The target is steroid Delta-isomerase from Sterolibacterium, an enzyme that shifts a double bond within a steroid. The site considered here is a largely nonpolar surface formed by one face of a helix, neighboring strands and flanking loops.

Target sequence: MPSSEEMKAAMRSYVERLNAADLEGVLALFTDDATVEDPVGAGVHSGAEAVRAFYAMAIASGARLSIVGPQRGSTSDAAAMALDVLVAPPGAPTMKVGVIETMRFNEAGKIVEMRAYWGPEDMAPAD

The binder is a nanobody, starting from this sequence: QVQLQESGGGLVQPGGSLRLSCAASGTTVKNGFFGWYRQAPGKERELVASILPYLMITYAESVEGRFTISRDNVKNTLYLQMNSLKPEDTAMYYCRDFVHESWGQGTQVTVSS

In silico complex, binder last:
């Protein structure tokens, strides 16, 4: 089981690799059977193929992630962080989404589940 | 191989409406990142509307309130509903899949009095 600090470090790597548009590096943090739900309630991306497609889309959108609040680990297998996500499609206004993400990890420290919490009121044009 | 096929363009009077369609194959419009661009003669291609998963939708200022982007996941088709058309909306309209960096061939919209 990863330590609380190891889980926080994995979440920082996730942010860094996404900001670098490093799709393979992002996917390497996940198990092959991992799930992603973003936002919660919008359906689950399950397994390596669906998770790859989700992050390829995120990278294509020009997403830029900033950790803007606390990261929190736990005494078990889950951690959370607060993010601002800028979404910048080419030729369109940039959108800013306030997000809280949770991740659950396996014994090897790989992500088995990511859930992102945000609703329509958490999205606004960025200035 | 991604293929995008636009249709629904034509000649329309100012104030009229058209609905453009973009039939996709080799890619899935559900949970994808797609957009409509337009190119008027002598101008660069410009983004008109984009759609990301879960209703993350963006419009160019010049069309906001008049145009609506949507998708039909069953038909795997992207739409652009264009209302209150103006002569300045005259352009070739293109569908784009941002993830695969693919374009359709375009469909002409002409708004003339």
């Amino acid at each position: 089981m990863p330590s609380s600090e190891e889980m926080k470090a994995a979440m920082r790597s996730y942010v860094e690799r996404l900001n670098a548009a490093d799709l393979e590096g992002v996917l390497a943090l996940f198990t092959d059977d991992a799930t992603v739900e973003d936002p919660v309630g919008a359906g689950v991306h399950s397994g390596a193929e669906a998770v790859r497609a989700f992050y390829a889309m995120a990278i294509a959108s020009g997403a830029r992630l900033s950790i803007v609040g606390p990261q929190r680990g736990s005494t078990s297998d889950a951690a959370a962080m607060a993010l601002d996500v800028l979404v910048a499609p080419p030729g369109a206004p940039t959108m800013k989404v306030g997000v809280i993400e949770t991740m659950r990890f396996n014994e090897a420290g790989k992500i088995v589940e990511m859930r992102a919490y945000w609703g329509p009121e958490d999205m606004a044009p960025a200035d | 191989q991604v293929q995008l096929q636009e249709s629904g363009g034509g000649l329309v009077q100012p104030g009229g409406s058209l609905r453009l369609s973009c039939a996709a194959s080799g890619t899935t419009v559900k949970n994808g990142f797609f957009g409509w661009y337009r190119q008027a003669p002598g101008k660069e291609r410009e983004l008109v509307a984009s759609i990301l998963p879960y209703l993350m939708i963006t419009y160019a200022e010049s069309v906001e309130g008049r145009f609506t982007i949507s998708r039909d996941n069953v038909k795997n088709t992207l739409y652009l509903q264009m209302n209150s058309l103006k002569p300045e909306d005259t352009a070739m309209y293109y569908c784009r899949d941002f993830v695969h960096e693919s374009w359709g061939q375009g469909t002409q919209v002409t708004v003339s009095s």

Residues are numbered sequentially along each chain, not by an antibody scheme. All structures and outcomes here are computed predictions, and none has been tested experimentally.

Initially, the binder's CDR1 loop meets the target's H45, helix and P89. CDR2 spans the target from P39 to M123, while CDR3 touches the helix and target P90. Each trial mutates the best design so far, called the current lead.

Trial 1, F33I+T58F+F98W, reduces predicted binding. In the current lead, F33 of CDR1 lies against target A60, S61 and P89, T58 of CDR2 against target A92, and F98 of CDR3 against target P90. Each mutation thus reshapes a side chain facing the same target loop. The variant cannot be placed reliably, so the cause is unresolved.

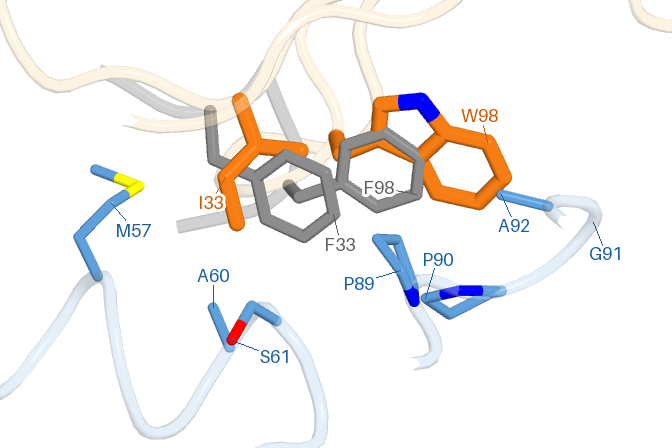
F33I and F98W are shown near target A60, S61, P89 and P90, with old side chains gray, new ones orange and target residues blue. Each close-up shows one of several predicted models, with close polar atoms joined by dashes; the description keeps to bonds found in a majority of the models.

In trial 2, N31D+F33L+L52I is disfavored by the calculation. It puts a charge on the residue touching target H45, removes the ring at binder position 33, and moves the branch point of CDR2's L52, which only grazes target M57, S61, V87 and P89. No dependable complex emerges, and the starting design remains the current lead.

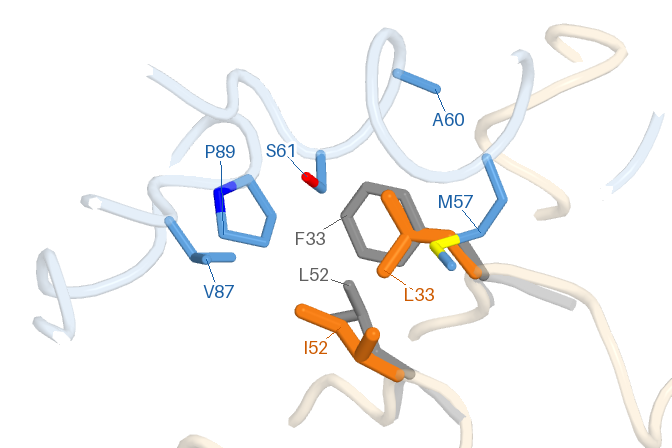
F33L and L52I appear with target M57, A60, S61, V87 and P89.

Trial 3 makes L52M+M56F, and predicted binding is improved. Where leucine only brushed the surface, the flexible M52 settles against target S61 and V87. F56 keeps the methionine's contacts with target W118 and M123 and adds V87 and V97 on the target's strands, while binder L55 gains target P120. Fuller coverage of nonpolar surface is the likely benefit, though neither CDR2 mutation can be credited alone. Both are carried forward.

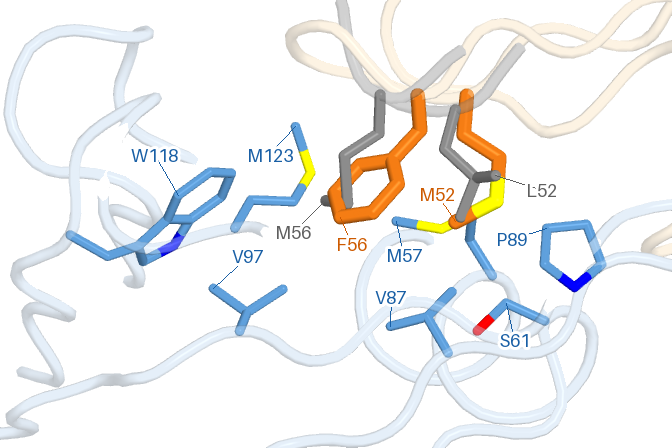
L52M and M56F are drawn among target S61, V87, V97, W118 and M123.

With F33W+Y54S+F98I, trial 4 is much less likely to bind, by the model. A bulkier ring replaces F33 between the target's helix and its P89 and P90. Serine removes the CDR2 ring that lay on target P39, A42 and W118, and isoleucine removes the one on target P90. Crowding or lost packing could be responsible, but the new contacts are uncertain.

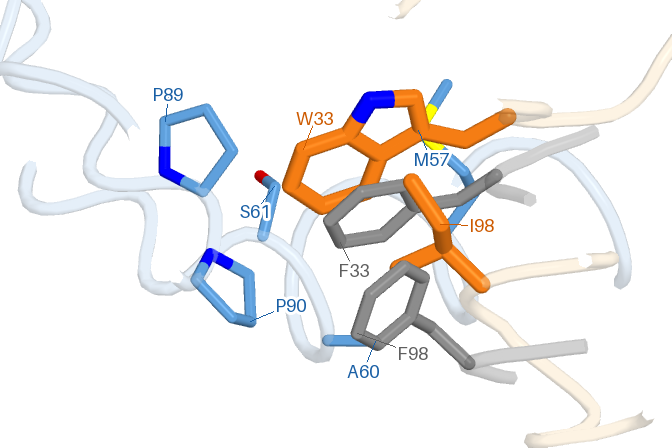
F33W and F98I are shown beside target A60, S61, P89 and P90.

Trial 5, N31Y+F33L+F56M, is predicted to be severely damaging. It adds bulk beside target H45, trims binder position 33 and returns position 56 to methionine. That reversal may give up the contacts with target V87 and V97, although there is no trustworthy structure to confirm it.

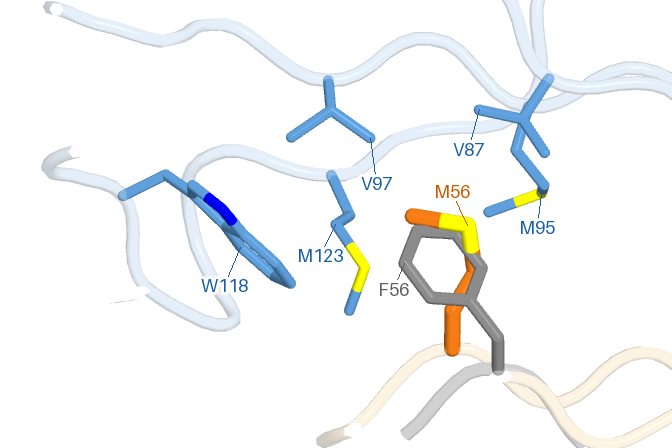
F56M is shown against target V87, V97, W118 and M123.

In trial 6, L55I+F56I+V99S sharply reduces predicted binding. Isoleucine, branched close to the backbone, replaces both the leucine on target P120 and M123 and the ring on the strands. In CDR3, polar serine replaces a valine touching target A56 and M57. The model finds no reliable arrangement, plausibly because these side chains cover nonpolar surface less well.

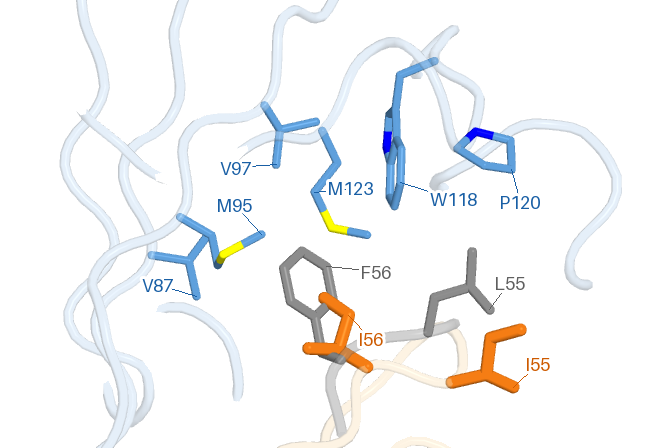
L55I and F56I are overlaid on the earlier design's pose, near target V97, W118, P120 and M123.

Trial 7, F56W+T58N, is expected to give a weaker binder. W56 retains the phenylalanine's partners and adds target M95, but N58 loses target A92 and finds no stable substitute. Binder Y54 also parts from target W118, and binder L55 from target P120. The larger ring may displace its neighbors, or the asparagine may be the liability; an added contact alone does not ensure improvement.

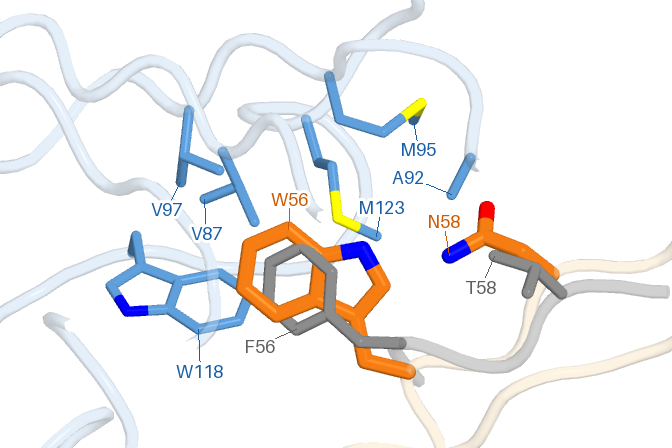
F56W and T58N appear with target A92, M95, V97 and W118.

Trial 8 introduces F33L+Y54D+F98Y and leaves predicted binding essentially unchanged. L33 keeps target A60, S61 and P89 but releases P90, and D54 retains only target A42. Y98 touches target P89 and P90, and both it and binder Y37 hydrogen-bond to the P90 backbone. Elsewhere, binder L55 trades target P120 for W118, while binder F56 and T58 lose target W118 and A92, respectively. Gains and losses appear to cancel, and the trial 3 design stays the current lead.

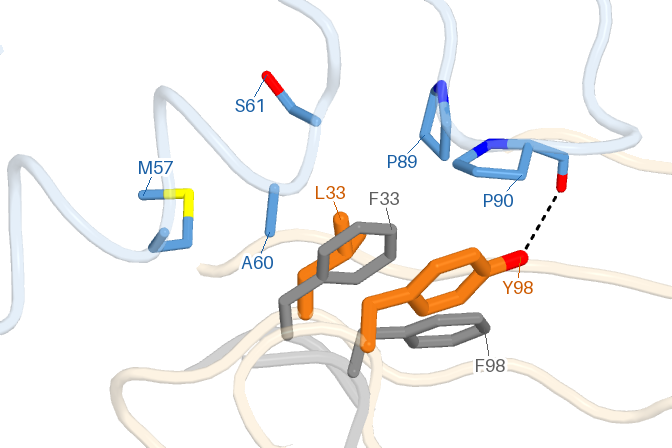
F33L and F98Y are drawn with target A60, S61, P89 and P90.

In trial 9, N31V+F98E makes the design less likely to bind, by the model. Valine replaces the amide beside target H45, and glutamate replaces the ring on target P90. Aromatic rings stack well on proline, and a carboxylate is probably a poor substitute, but the variant's placement is too uncertain to separate the effects.

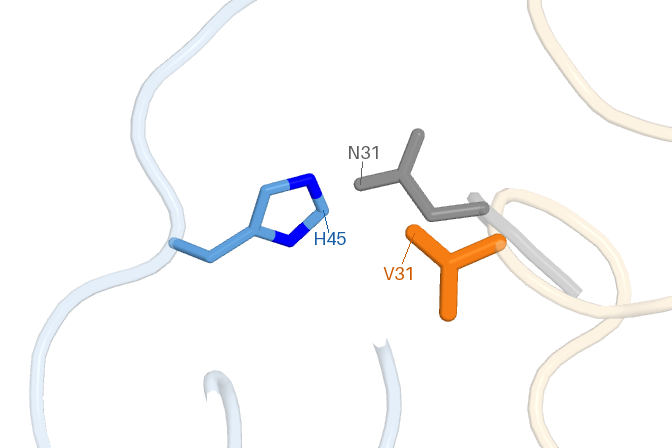
N31V is shown next to target H45.

Trial 10, F56I+F98M+V99Y, is strongly disfavored by the calculation. It removes the rings facing the target's strands and P90, and puts a large ring where valine met target A56 and M57. No credible complex results. F56I also featured in trial 6, which casts suspicion on it without isolating it.

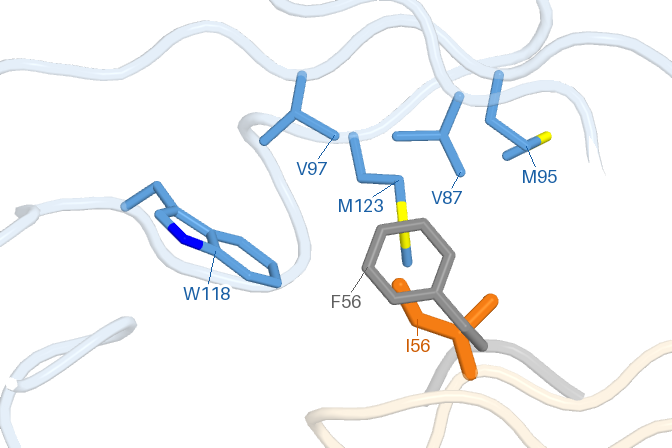
F56I is superimposed on the earlier design's pose, among target V87, V97, W118 and M123.

Trial 11, N31A+F33L+P53M, is predicted to be advantageous. A31 contacts target A53 instead of H45, while binder K30 takes up H45 and hydrogen-bonds to the backbone of target V44. L33 holds target A60 and P90 but gives up S61 and P89. In CDR2, M53 keeps the proline's contact with target M57 and extends to target D38 and W118. Binder Y54 leaves W118, and framework L47 shifts from target G91 to P90. Methionine's reach and a resettled CDR1 may both contribute. All three mutations enter the current lead.

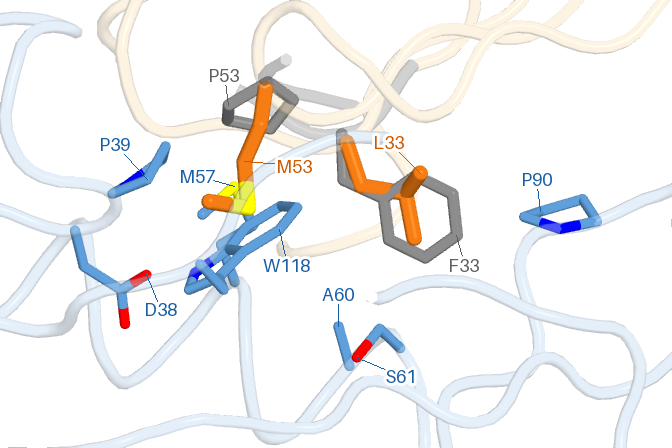
F33L and P53M appear with target D38, M57, A60, P90 and W118.

With K30E+A31Y in trial 12, predicted binding is greatly reduced. E30 reverses the charge and loses the lysine's hold on target V44 and H45. Y31 sits on H45 instead of target A53, and binder M53 withdraws from target D38 and W118, although binder L33 gains target S61. The pattern suggests that changes in CDR1 can unseat CDR2 as well.

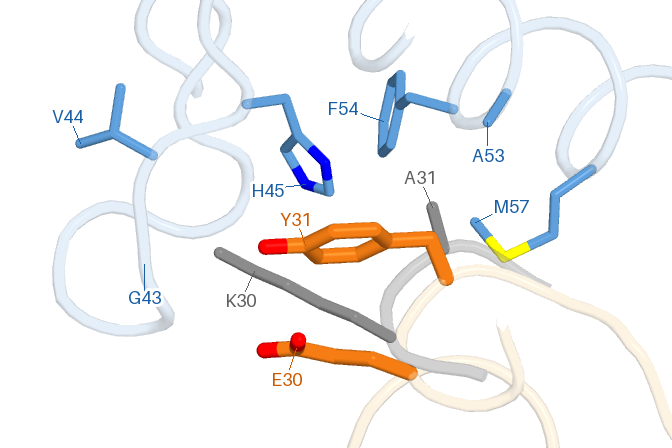
K30E and A31Y are shown near target V44, H45 and A53.

Trial 13, K30F+Y54D+T58S, is expected to give a much stronger binder. F30 gives up the lysine's hydrogen bond but lies along target G43, V44 and H45, where a flat ring may suit the exposed backbone and histidine. D54 loses target P39 and A42 and has no lasting contact, while binder L55 picks up P39. S58 preserves the threonine's packing on target A92 and its hydrogen bond to the target P90 backbone, releasing G91. F30 is a plausible source of the gain, but is not tested alone. This variant becomes the current lead.

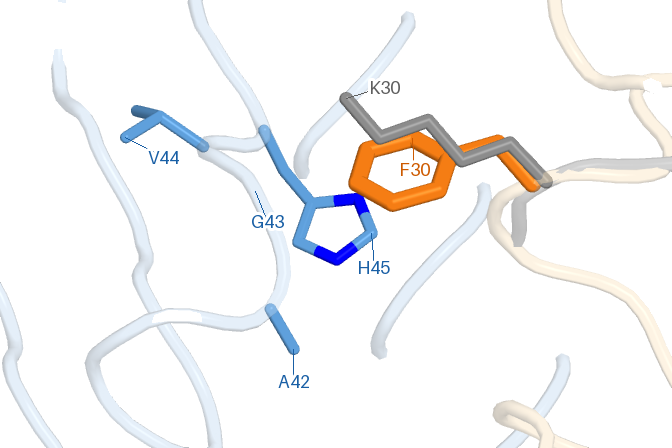
K30F is drawn beside target G43, V44 and H45.

In trial 14, F30L+F98L is predicted to be highly damaging. L30 still touches target H45 but no longer G43 or V44. L98 remains on target P90, yet binder S58 loses its hydrogen bond to that residue's backbone. Since leucine is also hydrophobic, ring shape or size seems to matter at one or both positions.

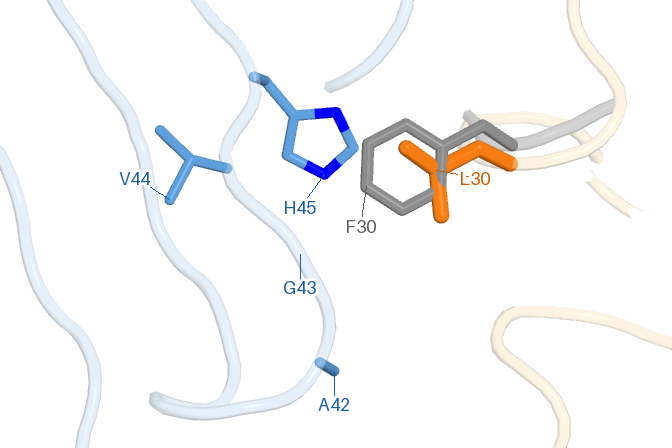
F30L is shown with target G43, V44 and H45.

Trial 15 makes T28A+G32E+F98L, and predicted binding is reduced. In CDR1, A28 loses a glancing contact with target A53. E32, replacing a glycine that skimmed target M57, packs against target H45 and hydrogen-bonds to it. Binder F30 moves from target G43, V44 and H45 to E49 and A50. L98 keeps target P90, and binder M52 picks up target V87. The new side chain at position 32 may cost more by displacing F30 than it contributes.

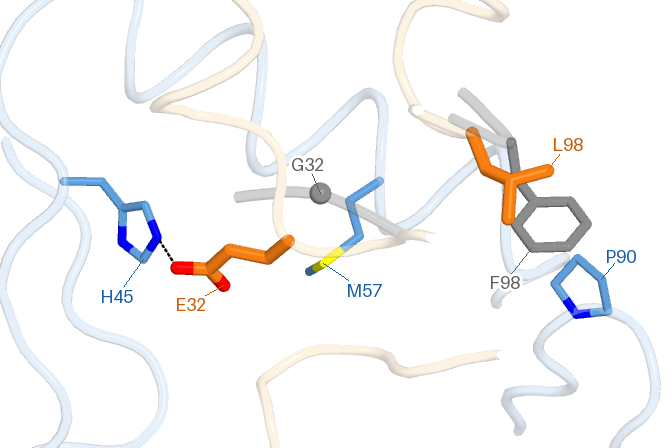
G32E and F98L appear with target H45, M57 and P90.

Trial 16, G32F+S58Y, is far less likely to bind, by the model. F32 lies on target H45 and M57, and binder F30 again leaves its patch. Binder T28 now hydrogen-bonds to target E49, and binder V29 meets target E49 and A50. Y58 covers target G91 and A92 but lacks the serine's hydrogen bond to P90. The new contacts apparently cannot make up for those they replace.

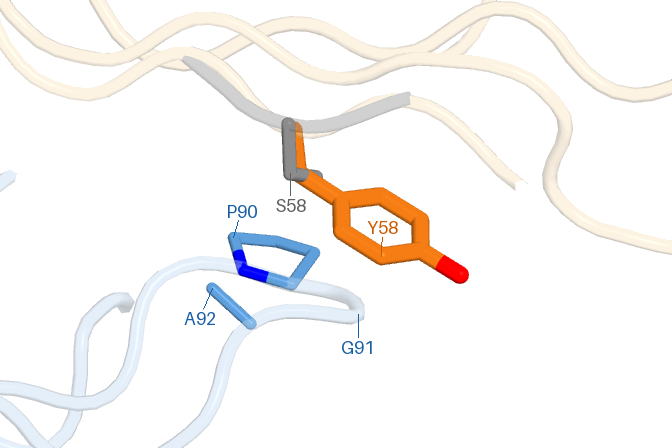
S58Y is shown beside target P90, G91 and A92.

In trial 17, F30V+G32D+M52G is heavily disfavored by the calculation. Valine shrinks the side chain lying along target G43 to H45, aspartate adds charge at binder position 32, and glycine deletes the side chain now resting on target M57 and S61. Lost packing is a reasonable guess, as the model cannot position this variant with confidence.

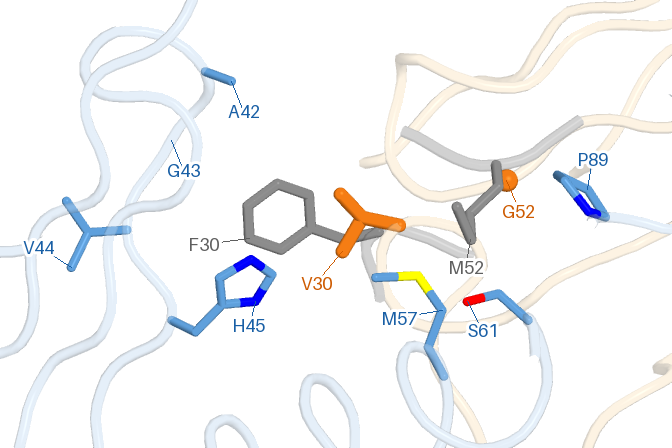
F30V and M52G are laid onto the earlier design's pose, near target G43, V44, H45, M57 and S61.

Trial 18, G32V+S50M+M53W, is expected to give a much weaker binder. Valine replaces the CDR1 glycine, methionine replaces a CDR2 serine that hydrogen-bonds to the target P90 backbone, and rigid tryptophan replaces the flexible chain among target D38, M57 and W118. Every mutation adds bulk, which suggests crowding, though no reliable structure is available to show it.

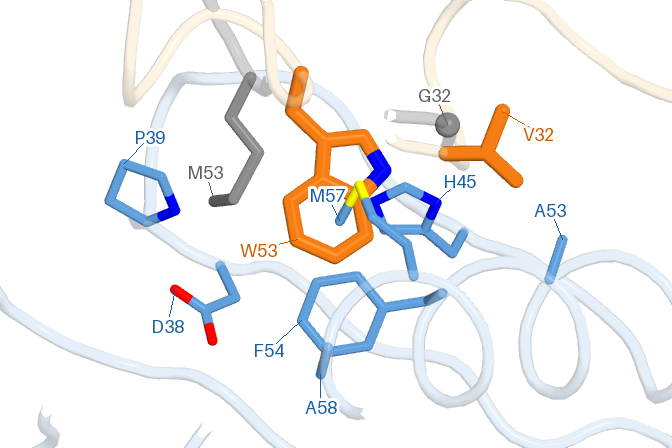
G32V and M53W are overlaid on the earlier design's pose, near target D38, H45, F54 and M57.

The best design overall comes from trial 13. It carries K30F+N31A+F33L+L52M+P53M+Y54D+M56F+T58S, its interface is modelled with confidence, and its predicted binding is greatly improved over the start.

Final sequence: QVQLQESGGGLVQPGGSLRLSCAASGTTVFAGLFGWYRQAPGKERELVASIMMDLFISYAESVEGRFTISRDNVKNTLYLQMNSLKPEDTAMYYCRDFVHESWGQGTQVTVSS

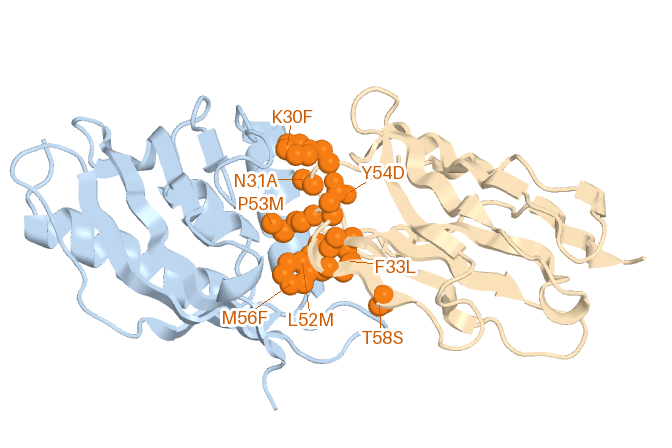
The final complex is shown with the target pale blue, the binder pale orange and side chains that differ from the start as orange spheres.

For this target, the predictions favor broad nonpolar packing supported by hydrogen bonds to its backbone. Phenylalanine is preferred at binder position 30, along target G43 to H45, and at position 56, against target V87, P89, M95, V97, W118 and M123. Flexible methionines suit binder positions 52 and 53, the first meeting target M57 and S61 and the second reaching target D38, M57 and W118. The binder's compact A31, L33 and V99 line the helix, and its L55 covers target P39 and W118. Target P90 is best surrounded by the binder's L33, L47 and a ring at position 98, with binder serines 50 and 58 bonding to its backbone. Binder position 54 needs no ring.

The predictions disfavor designs that replace the binder's G32, exchange its F30 or F56 for aliphatic side chains, or put large rings at its positions 31 or 58. Because the mutations were tested in groups, these preferences are inferences from combinations, and each new contact is best weighed against the contacts it may displace.